# Recognition of a DUF2267 protein by an antibody Fv

A glutamate near the C-terminus of the target, a DUF2267 domain-containing protein from Actinomycetes, stood out in the binding site: the antibody's heavy-chain loops gathered around it, offering both hydrogen bonds and nonpolar cover.

Target sequence: MDDREFFQTVADRTQLSRQEAADVTRATLETLAARLSAGEARDLAQELPGQLRESLRRGPGEMEVFDPEESVRRVHERTGLSEPEADRGVRAVLATLREAVSAEEYGHAMSQLGGEFARMAESVR

Starting Fv: VH: QVQLQESGPGLVKPSQTLSLTCSFSGFSLSTSGSSVGWIRQPSGKGLEWLAYIFSVGVKLYNPSLKSRLTISKDTSKNQVSLKITSVTAADTAVYFCARLGRRGLDYWGQGTLVTVSS VL: DIQMTQSTSSLSASVGDRVTITCRASQRIYNYLAWYQQKPGKAVKLLIYYASNLQSGVPSRFSGSGSGTDYTLTISSLQQEDFATYFCQQSVGGPETFGQGTKLEIK

In silico complex, binder last:
């Protein structure tokens, strides 16, 4: 799945414009990078195309721990989308990510994020 | 009524593979957001989460054990299985399966004791 | 990993007592905390979810409170059937982890 296909899939799942889908995708991946260890963020990024890979770069330091609602709040703030739109966006990005990367790498990332994040992706067709 | 029941071998020799089955009723893993997990409790010790499997097939493993764990499901039989390879005495525990619902681990089986011994 | 600490491993009380059991997380868990009751030979029972919400079918004498890293389970008037081991669990970070348990014994 390339960048264009990824953004279009998110747009279709959220009823956002193509640009809004790109914005919410980048913000969501940046937020996830903060929740993952550096090794997991790197491993996940290696299975993504260049623009999406860049969004999973994180600097050194400890991974943060925060809940799904905080993830939505960060995406809301970074994109200017409403909180309901950001929530739909986060869910759509997680579901699209599940399709874009190997089941193994997705499972590793979700094991660090926890069951609440894994469940968010299941709410999307 | 939601019910879960574990079945296992009772006794396993060191270095062998431990295989467990969770049979459940009152819900289905074909329903979005449903998950079943495995938790174990060594005698006189605390609970340790092992794995979850979700309806779409996403699998989460405890990172400290993931190289030895395999979780799988048979949705048509309402069963979830767990395998633990290369067992040692440290794997002696009561093994529980439980449903992960929106409110946490809301329904548990009664557990099955597995002893690893020569 | 987020560590969950129940500083009291055993507690003695009488029927009718008010009992408080505490749980501390090694970092903020955003109220993603559950309380479970375990009795020998019985299935583990969910009591409280999301720190303070009472699970369906659980007696109203059970309540949960707390925020941040510090959480409590309260039994307002202890009954004979409440003698058990109680565990807290965080579900904000993987791996999801449990406290060591607090055994509530009859005095």
């Amino acid at each position: 799945m390339d960048d264009r296909e990824f953004f279009q899939t998110v747009a279709d799942r959220t009823q956002l414009s193509r640009q809004e889908a790109a914005d919410v995708t980048r913000a969501t991946l940046e937020t996830l990078a903060a929740r993952l260890s550096a090794g997991e963020a790197r491993d996940l990024a290696q299975e993504l195309p260049g623009q999406l890979r860049e969004s999973l770069r994180r600097g050194p330091g400890e991974m943060e721990v925060f809940d799904p609602e905080e993830s939505v709040r960060r995406v809301h703030e970074r994109t200017g989308l409403s909180e309901p739109e950001a929530d739909r966006g986060v869910r759509a990005v997680l579901a699209t990510l599940r399709e874009a990367v190997s089941a193994e790498e997705y499972g590793h990332a979700m094991s660090q994020l926890g069951g609440e994040f894994a469940r968010m992706a299941e709410s999307v067709r | 009524q939601v019910q879960l029941q574990e079945s296992g071998p009772g006794l396993v020799k060191p270095s062998q593979t431990l295989s467990l089955t969770c049979s459940f009723s009152g819900f289905s893993l074909s329903t979005s957001g449903s998950s079943v997990g495995w938790i174990r409790q060594p005698s006189g010790k605390g609970l340790e989460w092992l794995a979850y499997i979700f309806s779409v097939g996403v699998k989460l493993y405890n990172p400290s054990l993931k190289s030895r764990l395999t979780i799988s499901k048979d949705t048509s039989k309402n069963q979830v299985s767990l395998k633990i390879t290369s067992v040692t005495a440290a794997d002696t525990a009561v093994y529980f399966c439980a449903r992960l619902g929106r409110r946490g681990l809301d329904y548990w089986g009664q557990g099955t004791l597995v002893t690893v011994s020569s | 990993d987020i560590q969950m600490t129940q500083s009291t491993s055993s507690l003695s009380a009488s029927v009718g007592d008010r009992v408080t059991i505490t749980c501390r997380a090694s970092q903020r868990i955003y109220n993603y905390l559950a309380w479970y009751q375990q009795k020998p030979g019985k299935a583990v029972k969910l009591l409280i979810y999301y720190a303070s919400n009472l699970q369906s079918g659980v007696p109203s004498r059970f309540s949960g409170s707390g925020s941040g890293t510090d959480y409590t389970l309260t039994i307002s008037s202890l009954q004979q059937e409440d003698f058990a081991t109680y565990f807290c669990q965080q579900s904000v970070g993987g791996p999801e982890t449990f406290g060591q348990g607090t055994k509530l014994e009859i005095k």

All structures and binding outcomes here were computational estimates, and none was measured. Binder residues are marked HC (heavy chain) or LC (light chain) and numbered sequentially along each chain; unmarked residues belong to the target.

At the start, CDR-H1 and CDR-H2 met that glutamate, E122, while the light chain lay against V65 to P68 and reached Q112 and E116. Each round was compared with the best design so far, the current lead.

## Round 1: HC G33F and HC V56R

Together, HC G33F and HC V56R were predicted to weaken binding, and neither was kept. The CDR-H1 glycine had hydrogen-bonded to E122 through its backbone, and the CDR-H2 valine had rested against R98 and E122. The variant adopted a different pose, with both new residues near M1. Bulk at the glycine or repulsion from R98 could have displaced it.

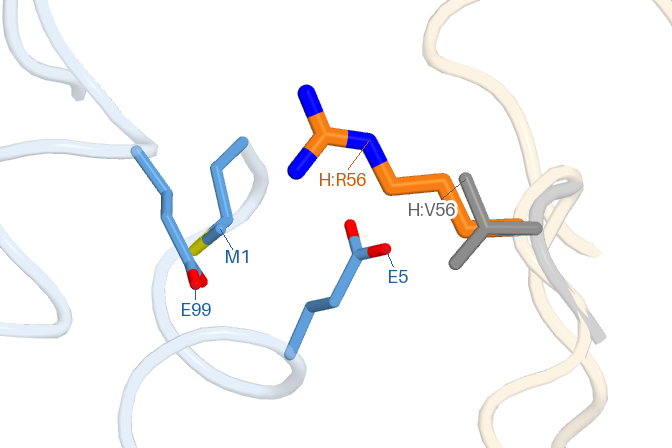
HC V56R near target M1, E5 and E99 (blue), with the old side chain gray, the new one orange and the old binder laid onto the new pose. Only one of the repeated predictions is pictured each time, with dashes for its possible hydrogen bonds; the description keeps to bonds found in a majority of the models.

## Round 2: HC L60R and LC Y30F

Predicted affinity fell sharply with HC L60R and LC Y30F, so the starting design stayed. The CDR-H2 leucine had covered M110, S111 and A118, and the CDR-L1 tyrosine had lain against F66 and D67. The variant could not be placed reliably. Forcing a charge onto the leucine's uncharged patch seemed likelier to be costly than removing a hydroxyl, but the changes were not separated.

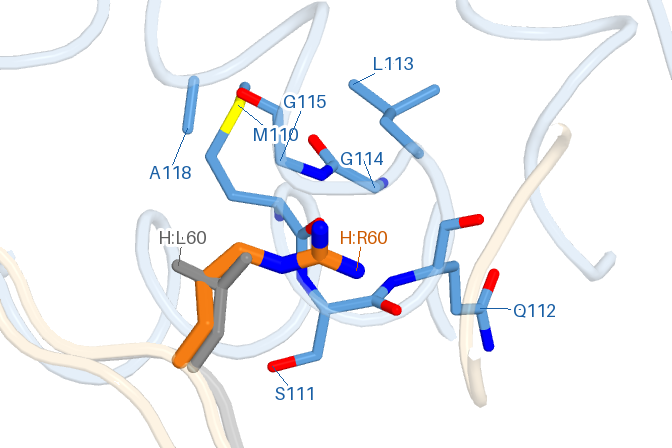
HC L60R with target M110 to G115 and A118, the variant laid onto the earlier pose.

## Round 3: LC G93A

The LC G93A variant was predicted to bind much more tightly and became the current lead. In CDR-L3, glycine had only grazed R35 and Q112; alanine also brushed V65, L113 and G114. Such light contacts hardly explained so large a gain. The methyl group may have filled a small gap or restricted the loop's flexibility.

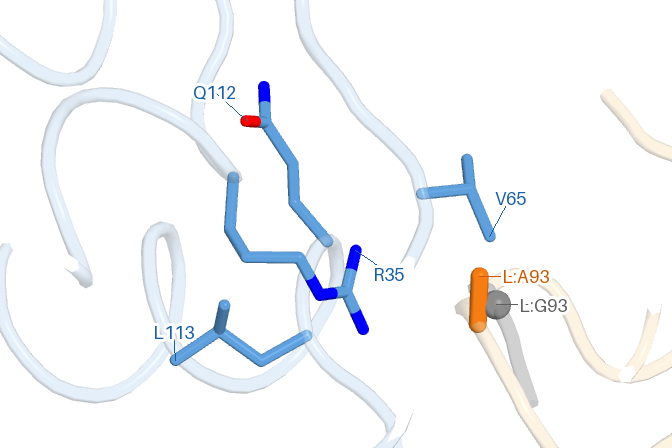
LC G93A among target R35, V65, Q112 and L113.

## Round 4: LC G94V

At the next position, LC G94V greatly decreased predicted affinity and was dropped. The glycine had formed a backbone-to-backbone hydrogen bond with Q112, whereas valine gave no dependable model of the complex. So close an approach of main chains probably left little room for a side chain.

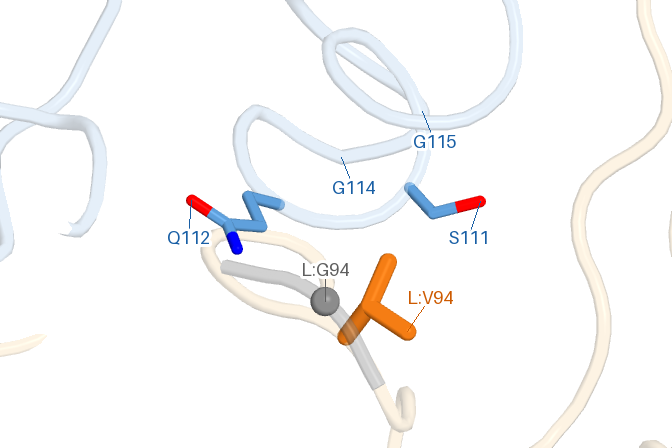
LC G94V beside target S111, Q112, G114 and G115.

## Round 5: HC S32K

HC S32K left predicted affinity about the same and was not adopted. In the current lead, this CDR-H1 serine only skimmed E122. Lysine reached R125, but brought positive charges together, so repulsion may have cancelled the benefit of the added contact.

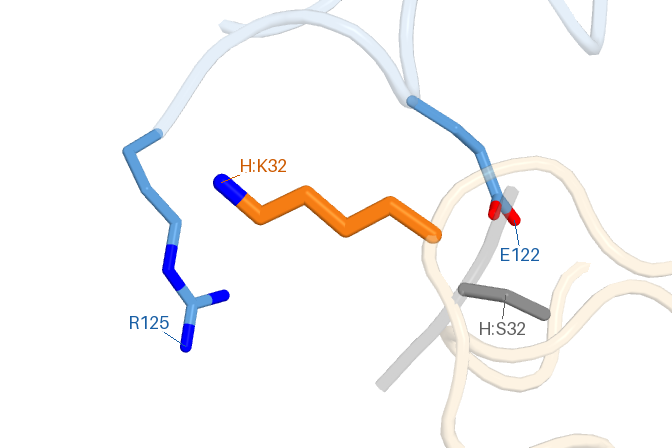
HC S32K with target E122 and R125.

## Round 6: HC S32P and HC V56F

Combining HC S32P with HC V56F was predicted to strengthen binding, and both were carried forward. Phenylalanine preserved valine's contacts with R98 and E122, extended to R125 and made a backbone hydrogen bond to E122. Proline lay at the fringe of E122 and R125. Elsewhere, LC A93 settled against V65, and HC S55 lost a hydrogen bond to E122. An aromatic face suits the flat ends of arginines, and proline can stiffen a loop, so either change could have contributed.

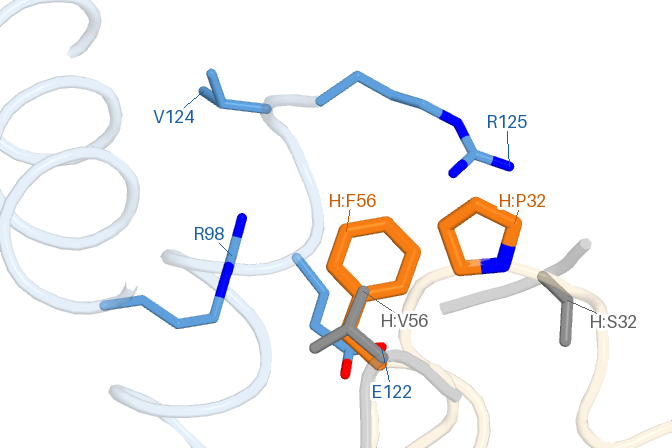
HC V56F and HC S32P with target R98, E122, V124 and R125.

## Round 7: HC R102K

Predicted binding was essentially unchanged by HC R102K, and arginine stayed. Both side chains at this CDR-H3 position made only glancing contact with E116 and R119, consistent with a peripheral role. LC A93 eased away from V65 at no evident cost.

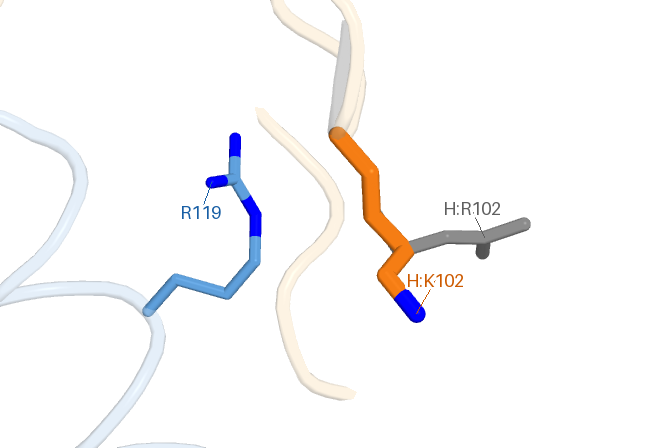
HC R102K beside target R119.

## Round 8: HC S34I and LC Y32R

Predicted affinity increased with HC S34I and LC Y32R, and both entered the current lead. The CDR-L1 tyrosine had leaned on D67, P68 and E116; arginine stayed against D67 and formed salt bridges with D67 and E116. In CDR-H1, isoleucine remained as marginal as serine had been, although HC P32 now pressed against E122. Matching the acidic pair with a positive charge was the clearest rationale, but the arginine was not tested alone.

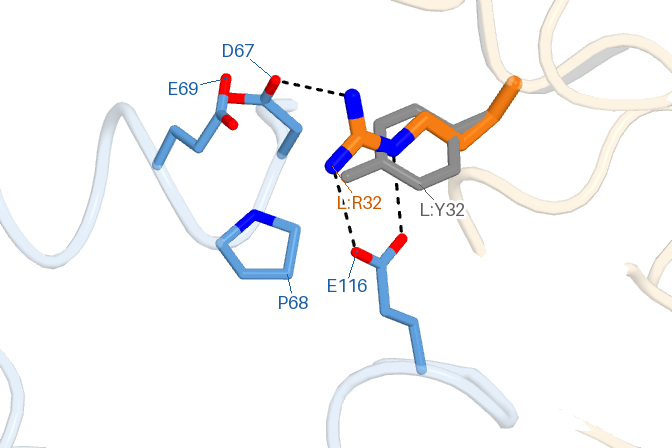
LC Y32R with target D67, P68, E69 and E116.

## Round 9: HC G33E and HC R102D

The pair HC G33E and HC R102D made little difference to predicted affinity and was set aside. Glutamate retained glycine's backbone bond to E122, lay along R119, E122 and S123, and formed a salt bridge with R119. Aspartate largely gave up the contact that HC R102 had by then made with R119. The effects may have offset each other, or the bridge may only have repaid the cost of shedding water.

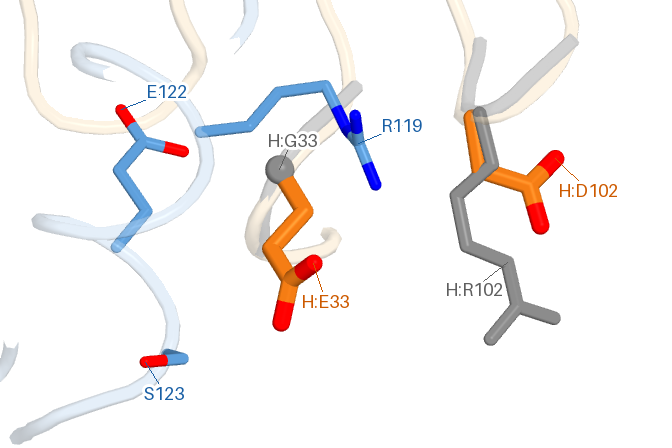
HC G33E and HC R102D with target R119, E122 and S123.

## Round 10: HC F56V and LC R32Y

With the reversions HC F56V and LC R32Y, the Fv was predicted to bind far more weakly, so the current lead stood. Valine no longer reached R125, and tyrosine could not supply the salt bridges to D67 and E116. HC S55 regained its bond to E122, while HC V58 shifted from M110 to R98. The result supported the phenylalanine and arginine jointly, without apportioning their value.

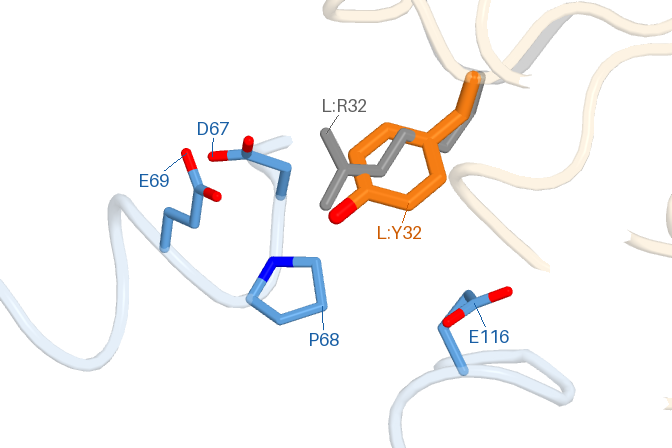
LC R32Y with target D67, P68, E69 and E116.

## Round 11: HC F54Y and LC G94N

HC F54Y with LC G94N was predicted to weaken binding greatly, and both were discarded. In CDR-H2, tyrosine kept phenylalanine's seat on G115, A118, R119 and E122 and added a hydrogen bond to the G115 backbone. Asparagine bonded to the S111 backbone, but glycine's link to Q112 disappeared, as did the bond from HC Y61 to S111. New hydrogen bonds thus did not ensure a gain. Round 4 pointed suspicion at the lost glycine, without clearing the tyrosine.

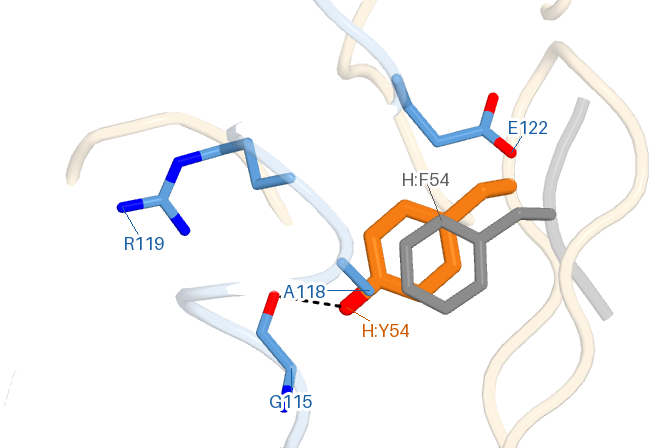
HC F54Y against target G115, A118, R119 and E122.

## Round 12: HC G33N and LC A93G

A large decrease in predicted affinity followed HC G33N and LC A93G, and neither was retained. Asparagine lost the backbone bond to E122, while removing the alanine methyl loosened contact with V65. LC E96 also lost its hydrogen bond to the G115 backbone. Given round 3, the return to glycine probably accounted for much of the decline.

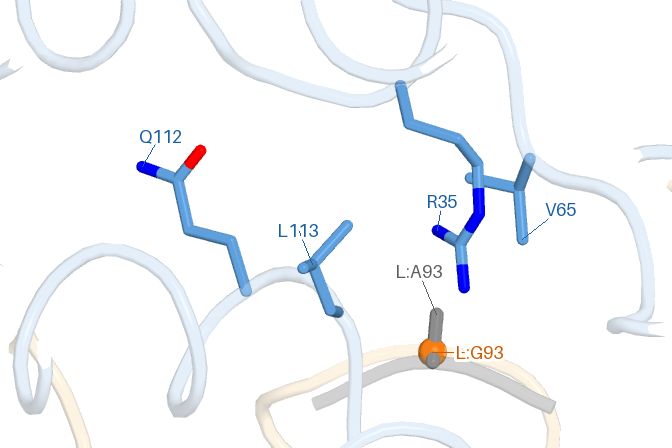
LC A93G among target R35, V65, Q112 and L113.

## Round 13: HC R102E

Reversing a charge with HC R102E had no appreciable effect on predicted binding, and the current lead remained. Glutamate rested against R119 as arginine had, without forming a salt bridge. Opposite charges in proximity apparently offered little here, perhaps because water screened them.

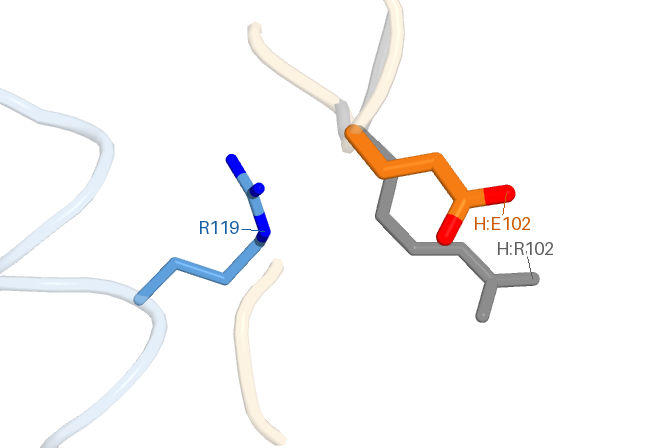
HC R102E beside target R119.

## Round 14: HC Y61H

The HC Y61H variant was predicted to bind about as tightly as the current lead and did not replace it. This CDR-H2 residue bonded to S111 through its backbone, which histidine could do equally well. HC K66 gained a hydrogen bond to H108, and LC V92 lost contact with D67, with no apparent net effect.

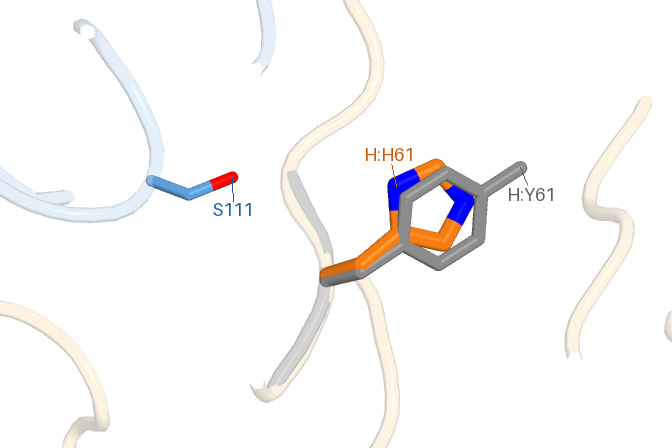
HC Y61H beside target S111.

## Round 15: HC L60Y and LC Y30H

Predicted affinity decreased with HC L60Y and LC Y30H, which were not kept. Tyrosine reached G107 and hydrogen-bonded to the G115 backbone, but abandoned leucine's contact with A118, and neighbouring HC Y61 lost its bond to S111. Histidine preserved a hydrogen bond to the V65 backbone and contact with D67, but left F66. The larger ring at HC position 60 may have fitted poorly, though its effect was not isolated.

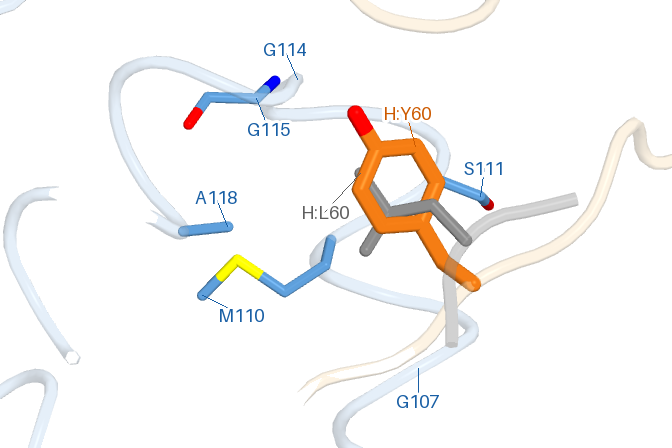
HC L60Y with target G107, M110, S111, G114, G115 and A118.

## Round 16: LC Y30A

With LC Y30A, predicted affinity held roughly steady, and tyrosine was retained. Alanine still met D67 but lost the contact with F66 and the hydrogen bond to V65. Either these were worth little, or new contacts, including LC I2 against V65, compensated. This tolerance suggested that the changes at HC L60 drove the losses in rounds 2 and 15.

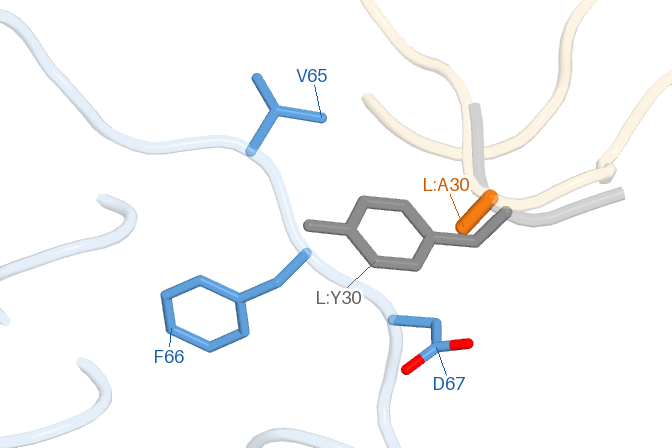
LC Y30A with target V65, F66 and D67.

## Round 17: LC R32Y and LC P95Q

LC R32Y and LC P95Q together were predicted to weaken binding severely and were rejected. Arginine had bridged D67 and E116, while the CDR-L3 proline had scarcely reached S111. No trustworthy arrangement emerged for the variant. Lost charge pairing, an altered loop shape or both could have been responsible.

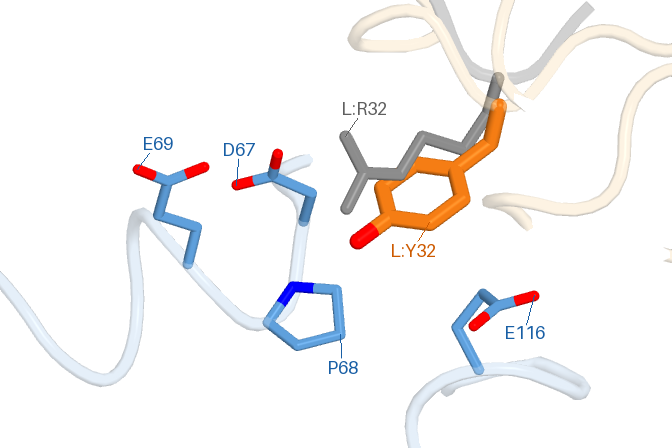
LC R32Y near target D67, P68, E69 and E116.

## What the target wanted from a binder

The best design was that of round 8, carrying HC S32P, HC S34I, HC V56F, LC Y32R and LC G93A. It was predicted to bind far more tightly than the start.

Final Fv: VH: QVQLQESGPGLVKPSQTLSLTCSFSGFSLSTPGISVGWIRQPSGKGLEWLAYIFSFGVKLYNPSLKSRLTISKDTSKNQVSLKITSVTAADTAVYFCARLGRRGLDYWGQGTLVTVSS VL: DIQMTQSTSSLSASVGDRVTITCRASQRIYNRLAWYQQKPGKAVKLLIYYASNLQSGVPSRFSGSGSGTDYTLTISSLQQEDFATYFCQQSVAGPETFGQGTKLEIK

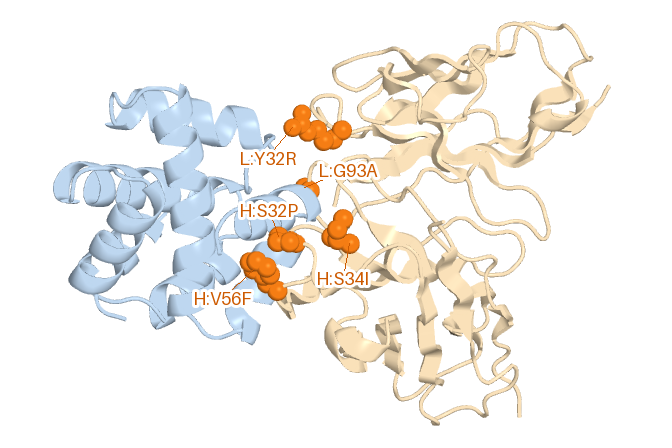
The final complex, with the target pale blue, the binder pale orange and side chains that differ from the start as orange spheres.

The predictions were clearest in CDR-L3, where single changes favored alanine over glycine at LC 93, beside V65, and glycine at LC 94, against the Q112 backbone. Paired changes favored arginine at LC 32, between D67 and E116, and an aromatic ring at HC 56, against R98, E122 and R125. They also favored keeping a medium-sized aliphatic residue at HC 60, over M110 and A118. HC F54 and the backbone of HC G33 helped enclose E122, while the separate contributions of HC P32 and HC I34 remained unresolved.

HC 61, HC 102 and LC 30 tolerated single changes without predicted gain. The predictions argued against adding a side chain at LC 94 and, less directly, against charge or extra bulk at HC 60, tyrosine at LC 32, and changes at HC 33 that sacrificed the backbone bond to E122.